# Editing a minibinder against a pyridoxamine 5'-phosphate oxidase family protein

The surface our binder covers is a stretch of beta strands bordered by loops and short pieces of helix, with both greasy and polar side chains. It belongs to a pyridoxamine 5'-phosphate oxidase family protein from Bacteroidota.

Here is the target: MIGELNEEEIEQMLHSQVVGRIGCYAEGRVYVVPITYAYDGQYVYGYTLEGQKIAMMRQNPTICFEIDQFENMFNWKSVIMQGIFEELSGEDQSQAASVMKNRVMPFLQEEHQQVIYRINLVSKSGRFEKK

And here is our 79-residue starting binder: NEEEDKRKILAEAQIAIYEAVKAFGGLNLTPEELEEIANLGKKAVKDYTKEHGLDYEKYSYLWPKALAAILVFFLSQQQ

Co-folded model of the target and the binder:
Amino acid sequence: MIGELNEEEIEQMLHSQVVGRIGCYAEGRVYVVPITYAYDGQYVYGYTLEGQKIAMMRQNPTICFEIDQFENMFNWKSVIMQGIFEELSGEDQSQAASVMKNRVMPFLQEEHQQVIYRINLVSKSGRFEKK
Amino acid sequence: NEEEDKRKILAEAQIAIYEAVKAFGGLNLTPEELEEIANLGKKAVKDYTKEHGLDYEKYSYLWPKALAAILVFFLSQQQ
Repeated sequence: MIGELNEEEIEQMLHSQVVGRIGCYAEGRVYVVPITYAYDGQYVYGYTLEGQKIAMMRQNPTICFEIDQFENMFNWKSVIMQGIFEELSGEDQSQAASVMKNRVMPFLQEEHQQVIYRINLVSKSGRFEKK
Repeated sequence: NEEEDKRKILAEAQIAIYEAVKAFGGLNLTPEELEEIANLGKKAVKDYTKEHGLDYEKYSYLWPKALAAILVFFLSQQQ
């Protein structure tokens, strides 16, 4: 059976997965990269060094975020989301670091040249197959 | 509750794997080092479930998930 995930199932996916993919676009280029993320029920948070994805998302903060759970070709779930990138600083950065460390990324430690960011999820759509 | 157990077990496996990757100096790993890292993640799940009276087989899927999270974290840092 192939169908659509409801809101509760989408939330369960966001809380249970730890790897997702960001799709971003700037100056005629499309870029897709996997990330390890934390979700607090409202925002997706990430921690990274400077690189291509950050440079592009600073230019164009409109992004696609995708997560999935793939057991086999007949049993899978996928959620595709539209989001807005926001680079964090000051108190917001400290709060995000605390959320990431305490909820999903307990290994997170302070490092040089880090970029802490969040994604404001504007819309979500989920699909599944179960046999 | 079960969801809290999942989060704590995943955290233990992630910490074990993360510390091992750091100890080896990153992701330029030999096959032996990668196997050792995977075994440390598996051991973290086994130890936690034994200590807390939980069924290892119910939670064993969490150590590969923890491994993937840590590998993606290190690989994606400069992308």

The binder's first helix lies against the target's Pro106 and Phe107, while its third runs from Ser16 and Val18 across the strands toward Lys53. All the structures are predicted, and every binding outcome is inferred from them without any measurement. Each variant is made from, and compared with, the best design so far, which I call the parent sequence.

## Y18K + Q79D

We begin with Y18K + Q79D, which is predicted to underperform the parent sequence. In the parent, binder Tyr18 rests on target Phe107, and the terminal Gln79 lies against target Val33. The variant cannot be placed reliably on the target. Charge may be unwelcome beside these hydrophobic residues, but we cannot separate the two edits.

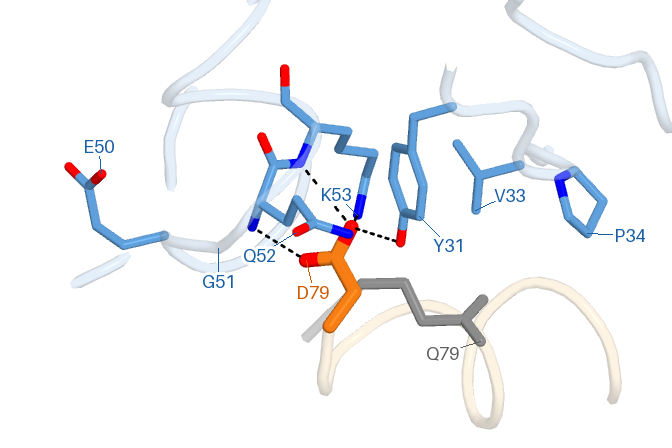
Q79D near target Tyr31, Val33 and Lys53, with the old side chain gray, the new one orange and target residues blue. In every panel, a dashed line is a polar contact in that particular model; the text goes by what most predictions agree on, which may be fewer bonds.

## A11E + Q77W

Following A11E + Q77W, predicted affinity decreases. Binder Ala11 ordinarily touches target Pro106, and binder Gln77 hydrogen-bonds along the target strand from Tyr47 to Leu49. Again there is no trustworthy complex to inspect, so either the added charge or the bulky ring could be responsible.

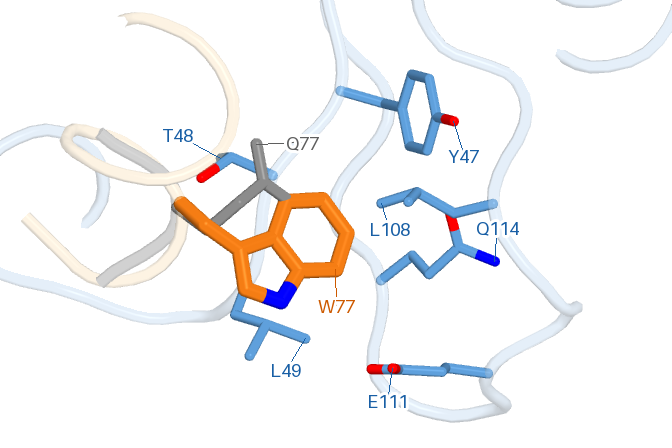
Q77W beside target Tyr47, Thr48 and Leu49.

## Y18R

Consider Y18R, which tends to worsen modelled binding. The binder's first helix gives up the aromatic ring that meets target Phe107, and no convincing arrangement emerges. Arginine can stack on aromatic rings, but here it seems a poor substitute.

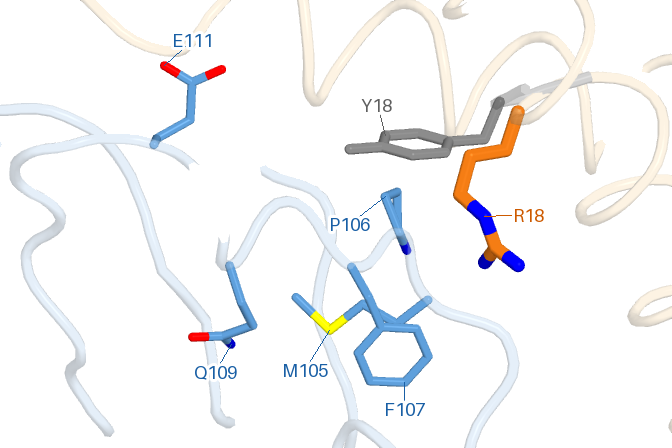
Y18R near target Pro106 and Phe107.

## Y18E

With Y18E, the binder likely ranks below the parent sequence. The glutamate does reach target Pro106 and Phe107, hydrogen-bonding to the latter's backbone. But the contacts around it shift, and binder Ala11 and Ile15 let go of Pro106. With neither charge helping, I infer that this position prefers a ring against Phe107.

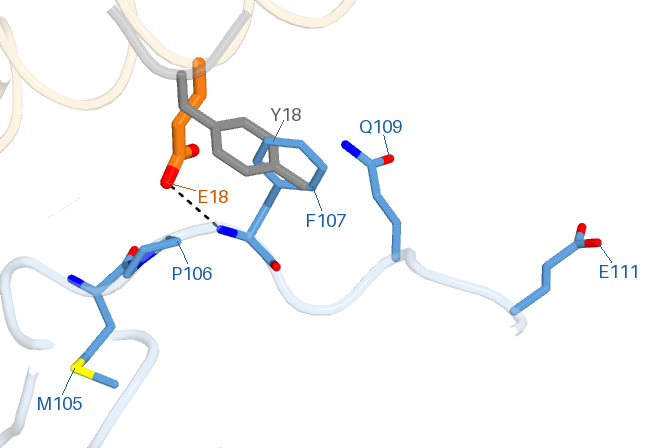
Y18E with target Met105, Pro106 and Phe107.

## Q79L

If Q79L is tested, it is expected to come out ahead of the parent sequence. The binder's last residue keeps its contact with target Val33 and its backbone bonds to Gln52 and Lys53, trading a bond to Tyr31 for another to Lys53. Leucine is plausibly a better hydrophobic partner for valine. We carry Q79L forward.

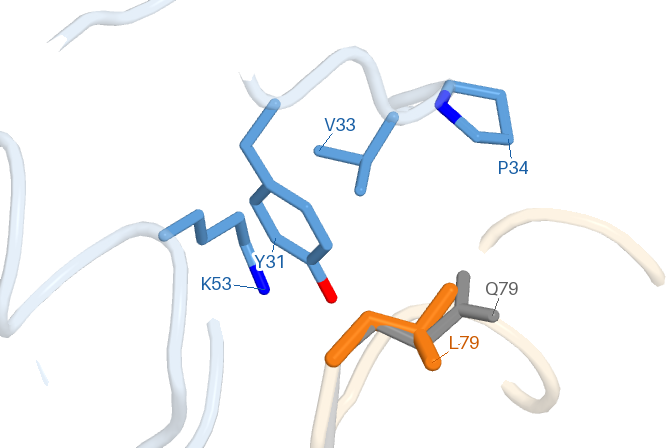
Q79L among target Tyr31, Val33, Pro34 and Lys53.

## I70S

Next is I70S, predicted to underperform the parent sequence by a wide margin. Ile70, on the binder's third helix, leans on target Phe107, whereas serine makes no lasting contact. Binder Arg7 also ends up near the like charge of target Arg103. Losing hydrophobic cover for Phe107 is the likeliest cause.

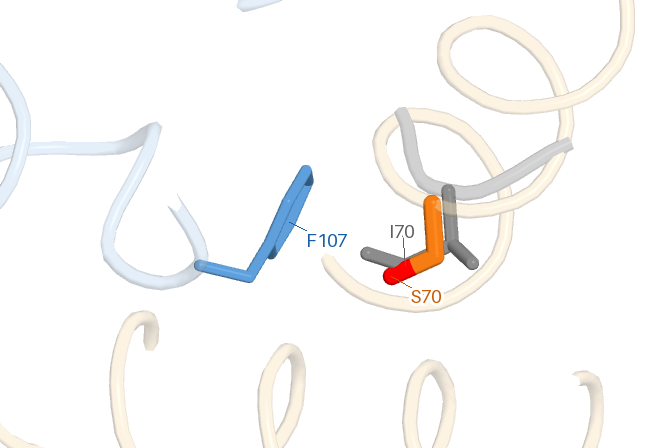
I70S opposite target Phe107.

## L10E

Predicted affinity falls sharply following L10E. Leu10, in the binder's first helix, only grazes target Val18, and the glutamate variant has no dependable placement. So light a contact hardly explains the loss. Perhaps the charge is poorly accommodated, or the leucine supports the binder's own fold.

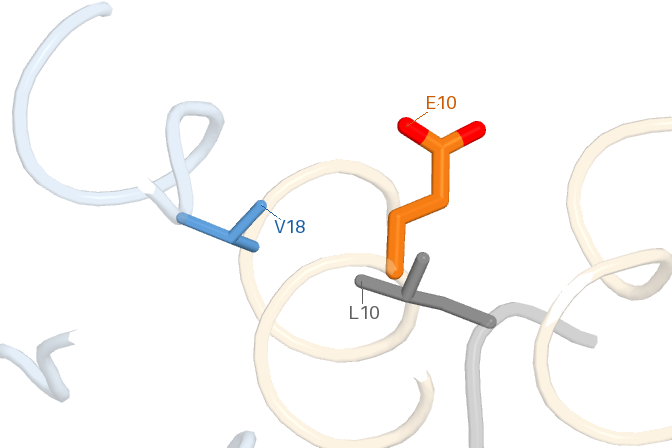
L10E near target Val18, with the variant laid onto the earlier design's pose.

## K65H + F73V

Now consider K65H + F73V, which greatly worsens modelled binding. Binder Lys65 hydrogen-bonds to the backbone of target Ser16, and binder Phe73 nestles among target Tyr47, Phe107 and Leu108. With both shortened, the position of the binder becomes uncertain. We may have lost a polar anchor, opened a cavity, or both.

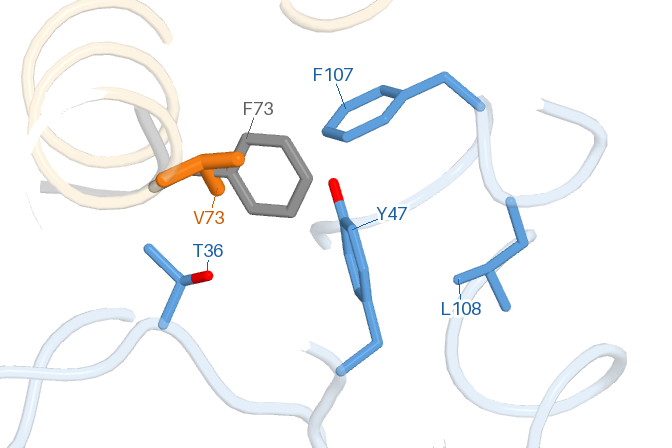
F73V among target Thr36, Tyr47, Phe107 and Leu108.

## Q14S + Q77R

With Q14S + Q77R, the binder is predicted to rank above the parent sequence. Binder Gln14 touches target Phe107 and bonds to the backbone of Val104; serine merely brushes that region, and binder Leu10 now reaches Val104. Binder Arg77 gives up the glutamine's hydrogen bonds but stays against target Thr48 and Leu49, adding a salt bridge to Glu111. That bridge is an attractive explanation, though neither edit is tested alone. Both are carried forward.

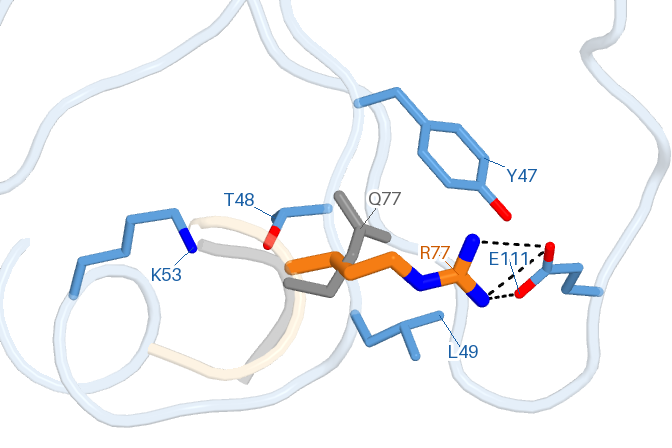
Q77R with target Thr48, Leu49 and Glu111.

## A69F

If A69F is tested, it should come out far behind the parent sequence in predicted binding. Binder Ala69 sits against target Val18, and the ring extends that contact to Thr36, Val104, Met105 and Phe107. Meanwhile binder Leu10, Lys65 and Val72 lose contact with target Val104, Val18 and Ile35, respectively. In this sequence, fitting the ring may disturb its neighbors more than it repays.

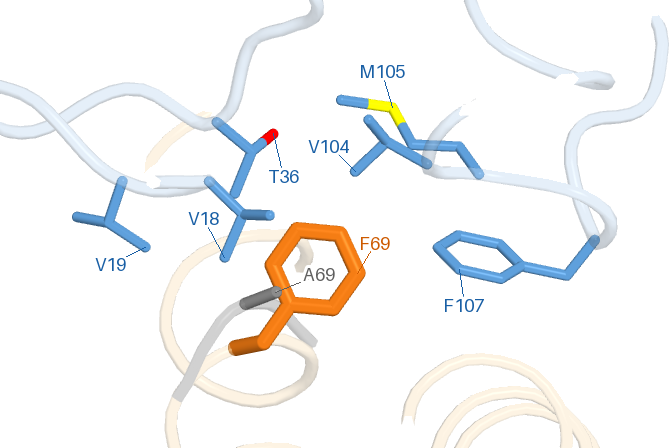
A69F among target Val18, Thr36, Val104, Met105 and Phe107.

## S14I

We turn to S14I, which is expected to underperform the parent sequence. Isoleucine presses against target Val104, Pro106 and Phe107, which the binder's serine only skims. However, binder Leu10 leaves Val104, and binder Leu79 loses the bond to target Tyr31 that it has in the parent. A branched side chain may slightly unseat the binder.

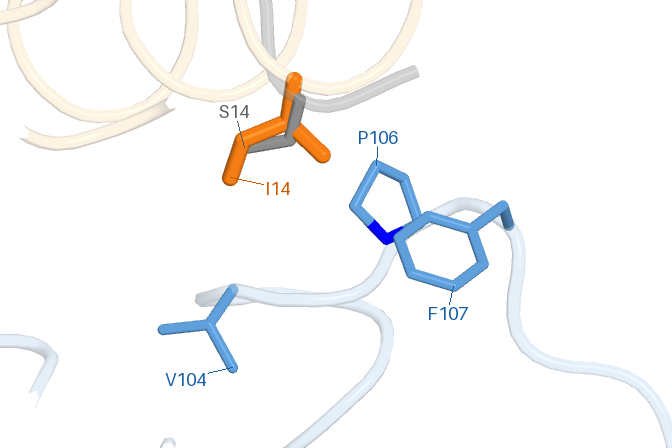
S14I facing target Val104, Pro106 and Phe107.

## A11S + L79Q

Following A11S + L79Q, computed affinity goes down. Binder Ser11, like the alanine, only just reaches target Arg103 and Pro106, and binder Gln79 makes the same contacts as leucine. The contacts explain little here. The result agrees with the earlier preference for leucine, though the serine may contribute.

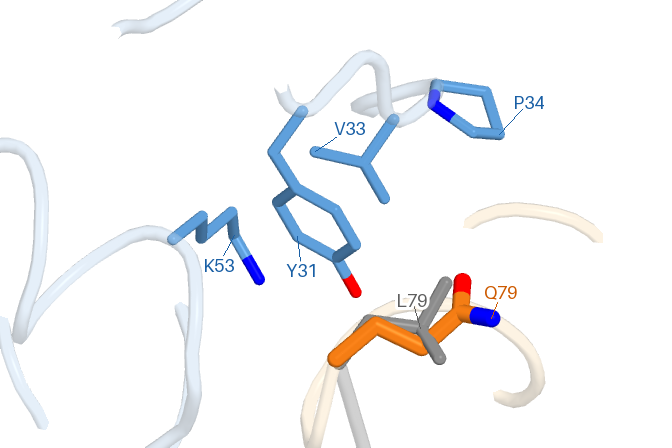
L79Q beside target Tyr31, Val33, Pro34 and Lys53.

## S76K

Consider S76K, which makes modelled binding much worse. Ser76, near the end of the binder's third helix, hydrogen-bonds through its backbone to target Lys53. The lysine variant yields no credible complex, possibly because it brings two positive charges together.

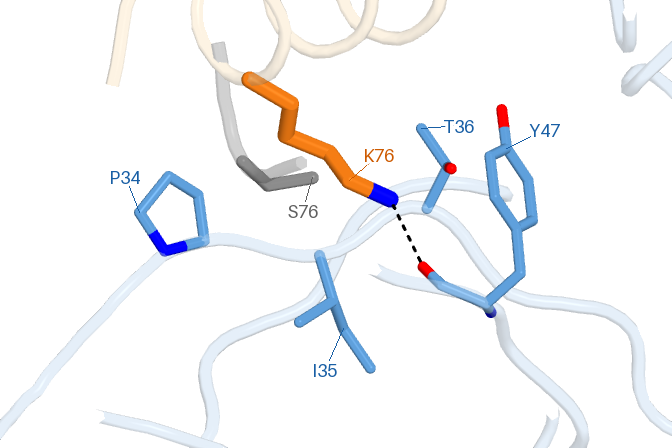
S76K near target Pro34, Ile35, Thr36 and Tyr47.

## A11F + I70H

With A11F + I70H, the binder likely ranks far below the parent sequence. A large ring replaces binder Ala11 beside target Pro106, and a polar ring replaces binder Ile70 against target Phe107. The resulting structure is too uncertain to tell crowding from lost hydrophobic contact.

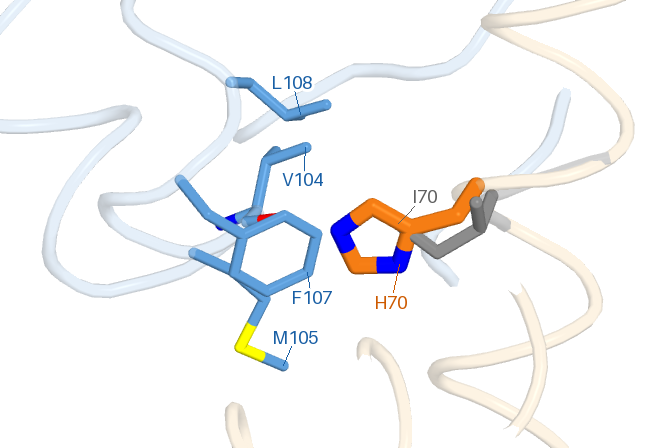
I70H near target Val104, Met105, Phe107 and Leu108.

## I70F

If I70F is tested, it is predicted to finish well behind the parent sequence. Although hydrophobic, phenylalanine fails to hold the isoleucine's contact with target Phe107. Binder Ile15 also loses target Pro106, and the salt bridge from binder Arg77 to target Glu111 disappears. Taken with serine and histidine, this suggests that isoleucine's shape matters as well as its greasiness.

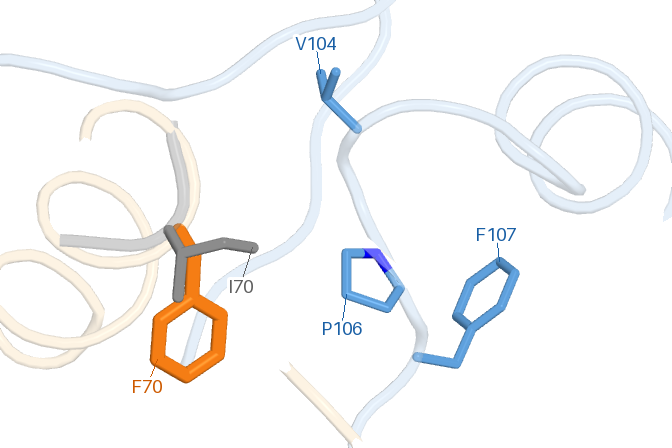
I70F near target Val104, Pro106 and Phe107.

## A69F + S76E

Here is A69F + S76E, predicted to outperform the parent sequence. Binder Phe69 makes much the same contacts as before, now including target Val19. Binder Glu76 keeps the serine's backbone bond to target Lys53 and adds a salt bridge to it. It also rests on target Ile35 and hydrogen-bonds to Thr36, a residue whose bond to binder Phe73 is lost.

Remember that A69F alone fares much worse in this same parent, so the glutamate makes the difference when the ring is present. It may anchor the helix so that the ring can be accommodated. Without S76E alone, we cannot say whether the ring adds anything. Both edits are kept.

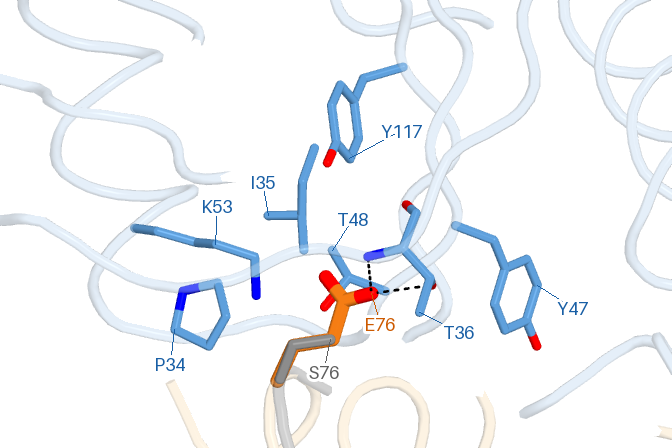
S76E with target Ile35, Thr36 and Lys53.

## Q14S + A69F + S76E + Q77R + Q79L

These edits together give the best design of the run, with a confidently modelled interface and far better predicted binding than the start.

Its sequence is: NEEEDKRKILAEASIAIYEAVKAFGGLNLTPEELEEIANLGKKAVKDYTKEHGLDYEKYSYLWPKALAFILVFFLERQL

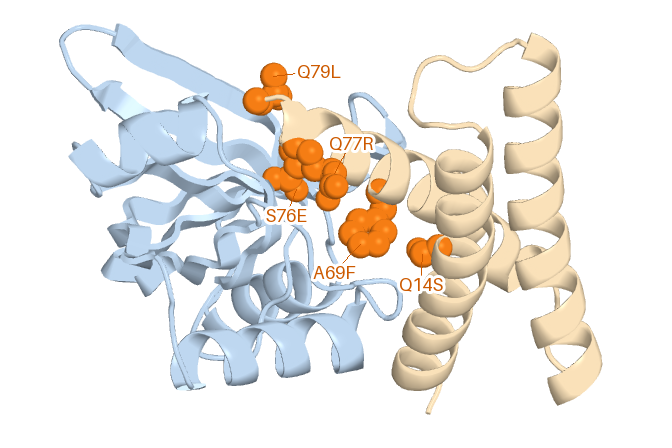
The whole final complex, with the target pale blue, the binder pale orange and side chains that differ from the start as orange spheres.

So what does this target want? Around its Pro106 and Phe107, the predictions favor a well-fitted hydrophobic cover: Tyr18 and Ile70 from the binder, with Ala11, Ile15 and Phe73 retained alongside and a small residue at position 14. Binder Leu10 and Lys65 remain by target Val18 and Ser16, and binder Val72 lies over the strands.

At the end of the third helix, they favor complementary charges, with binder Glu76 facing target Lys53 and binder Arg77 facing target Glu111, although each arrives with a second edit. Binder Leu79 then supplies a hydrophobic partner for target Val33.

The predictions argue against charge at binder positions 10 and 18, lysine at 76, the replacements tried for Ile70, and extra bulk that adds contacts at its neighbors' expense. Phenylalanine at 69 is favored only in the company of Glu76.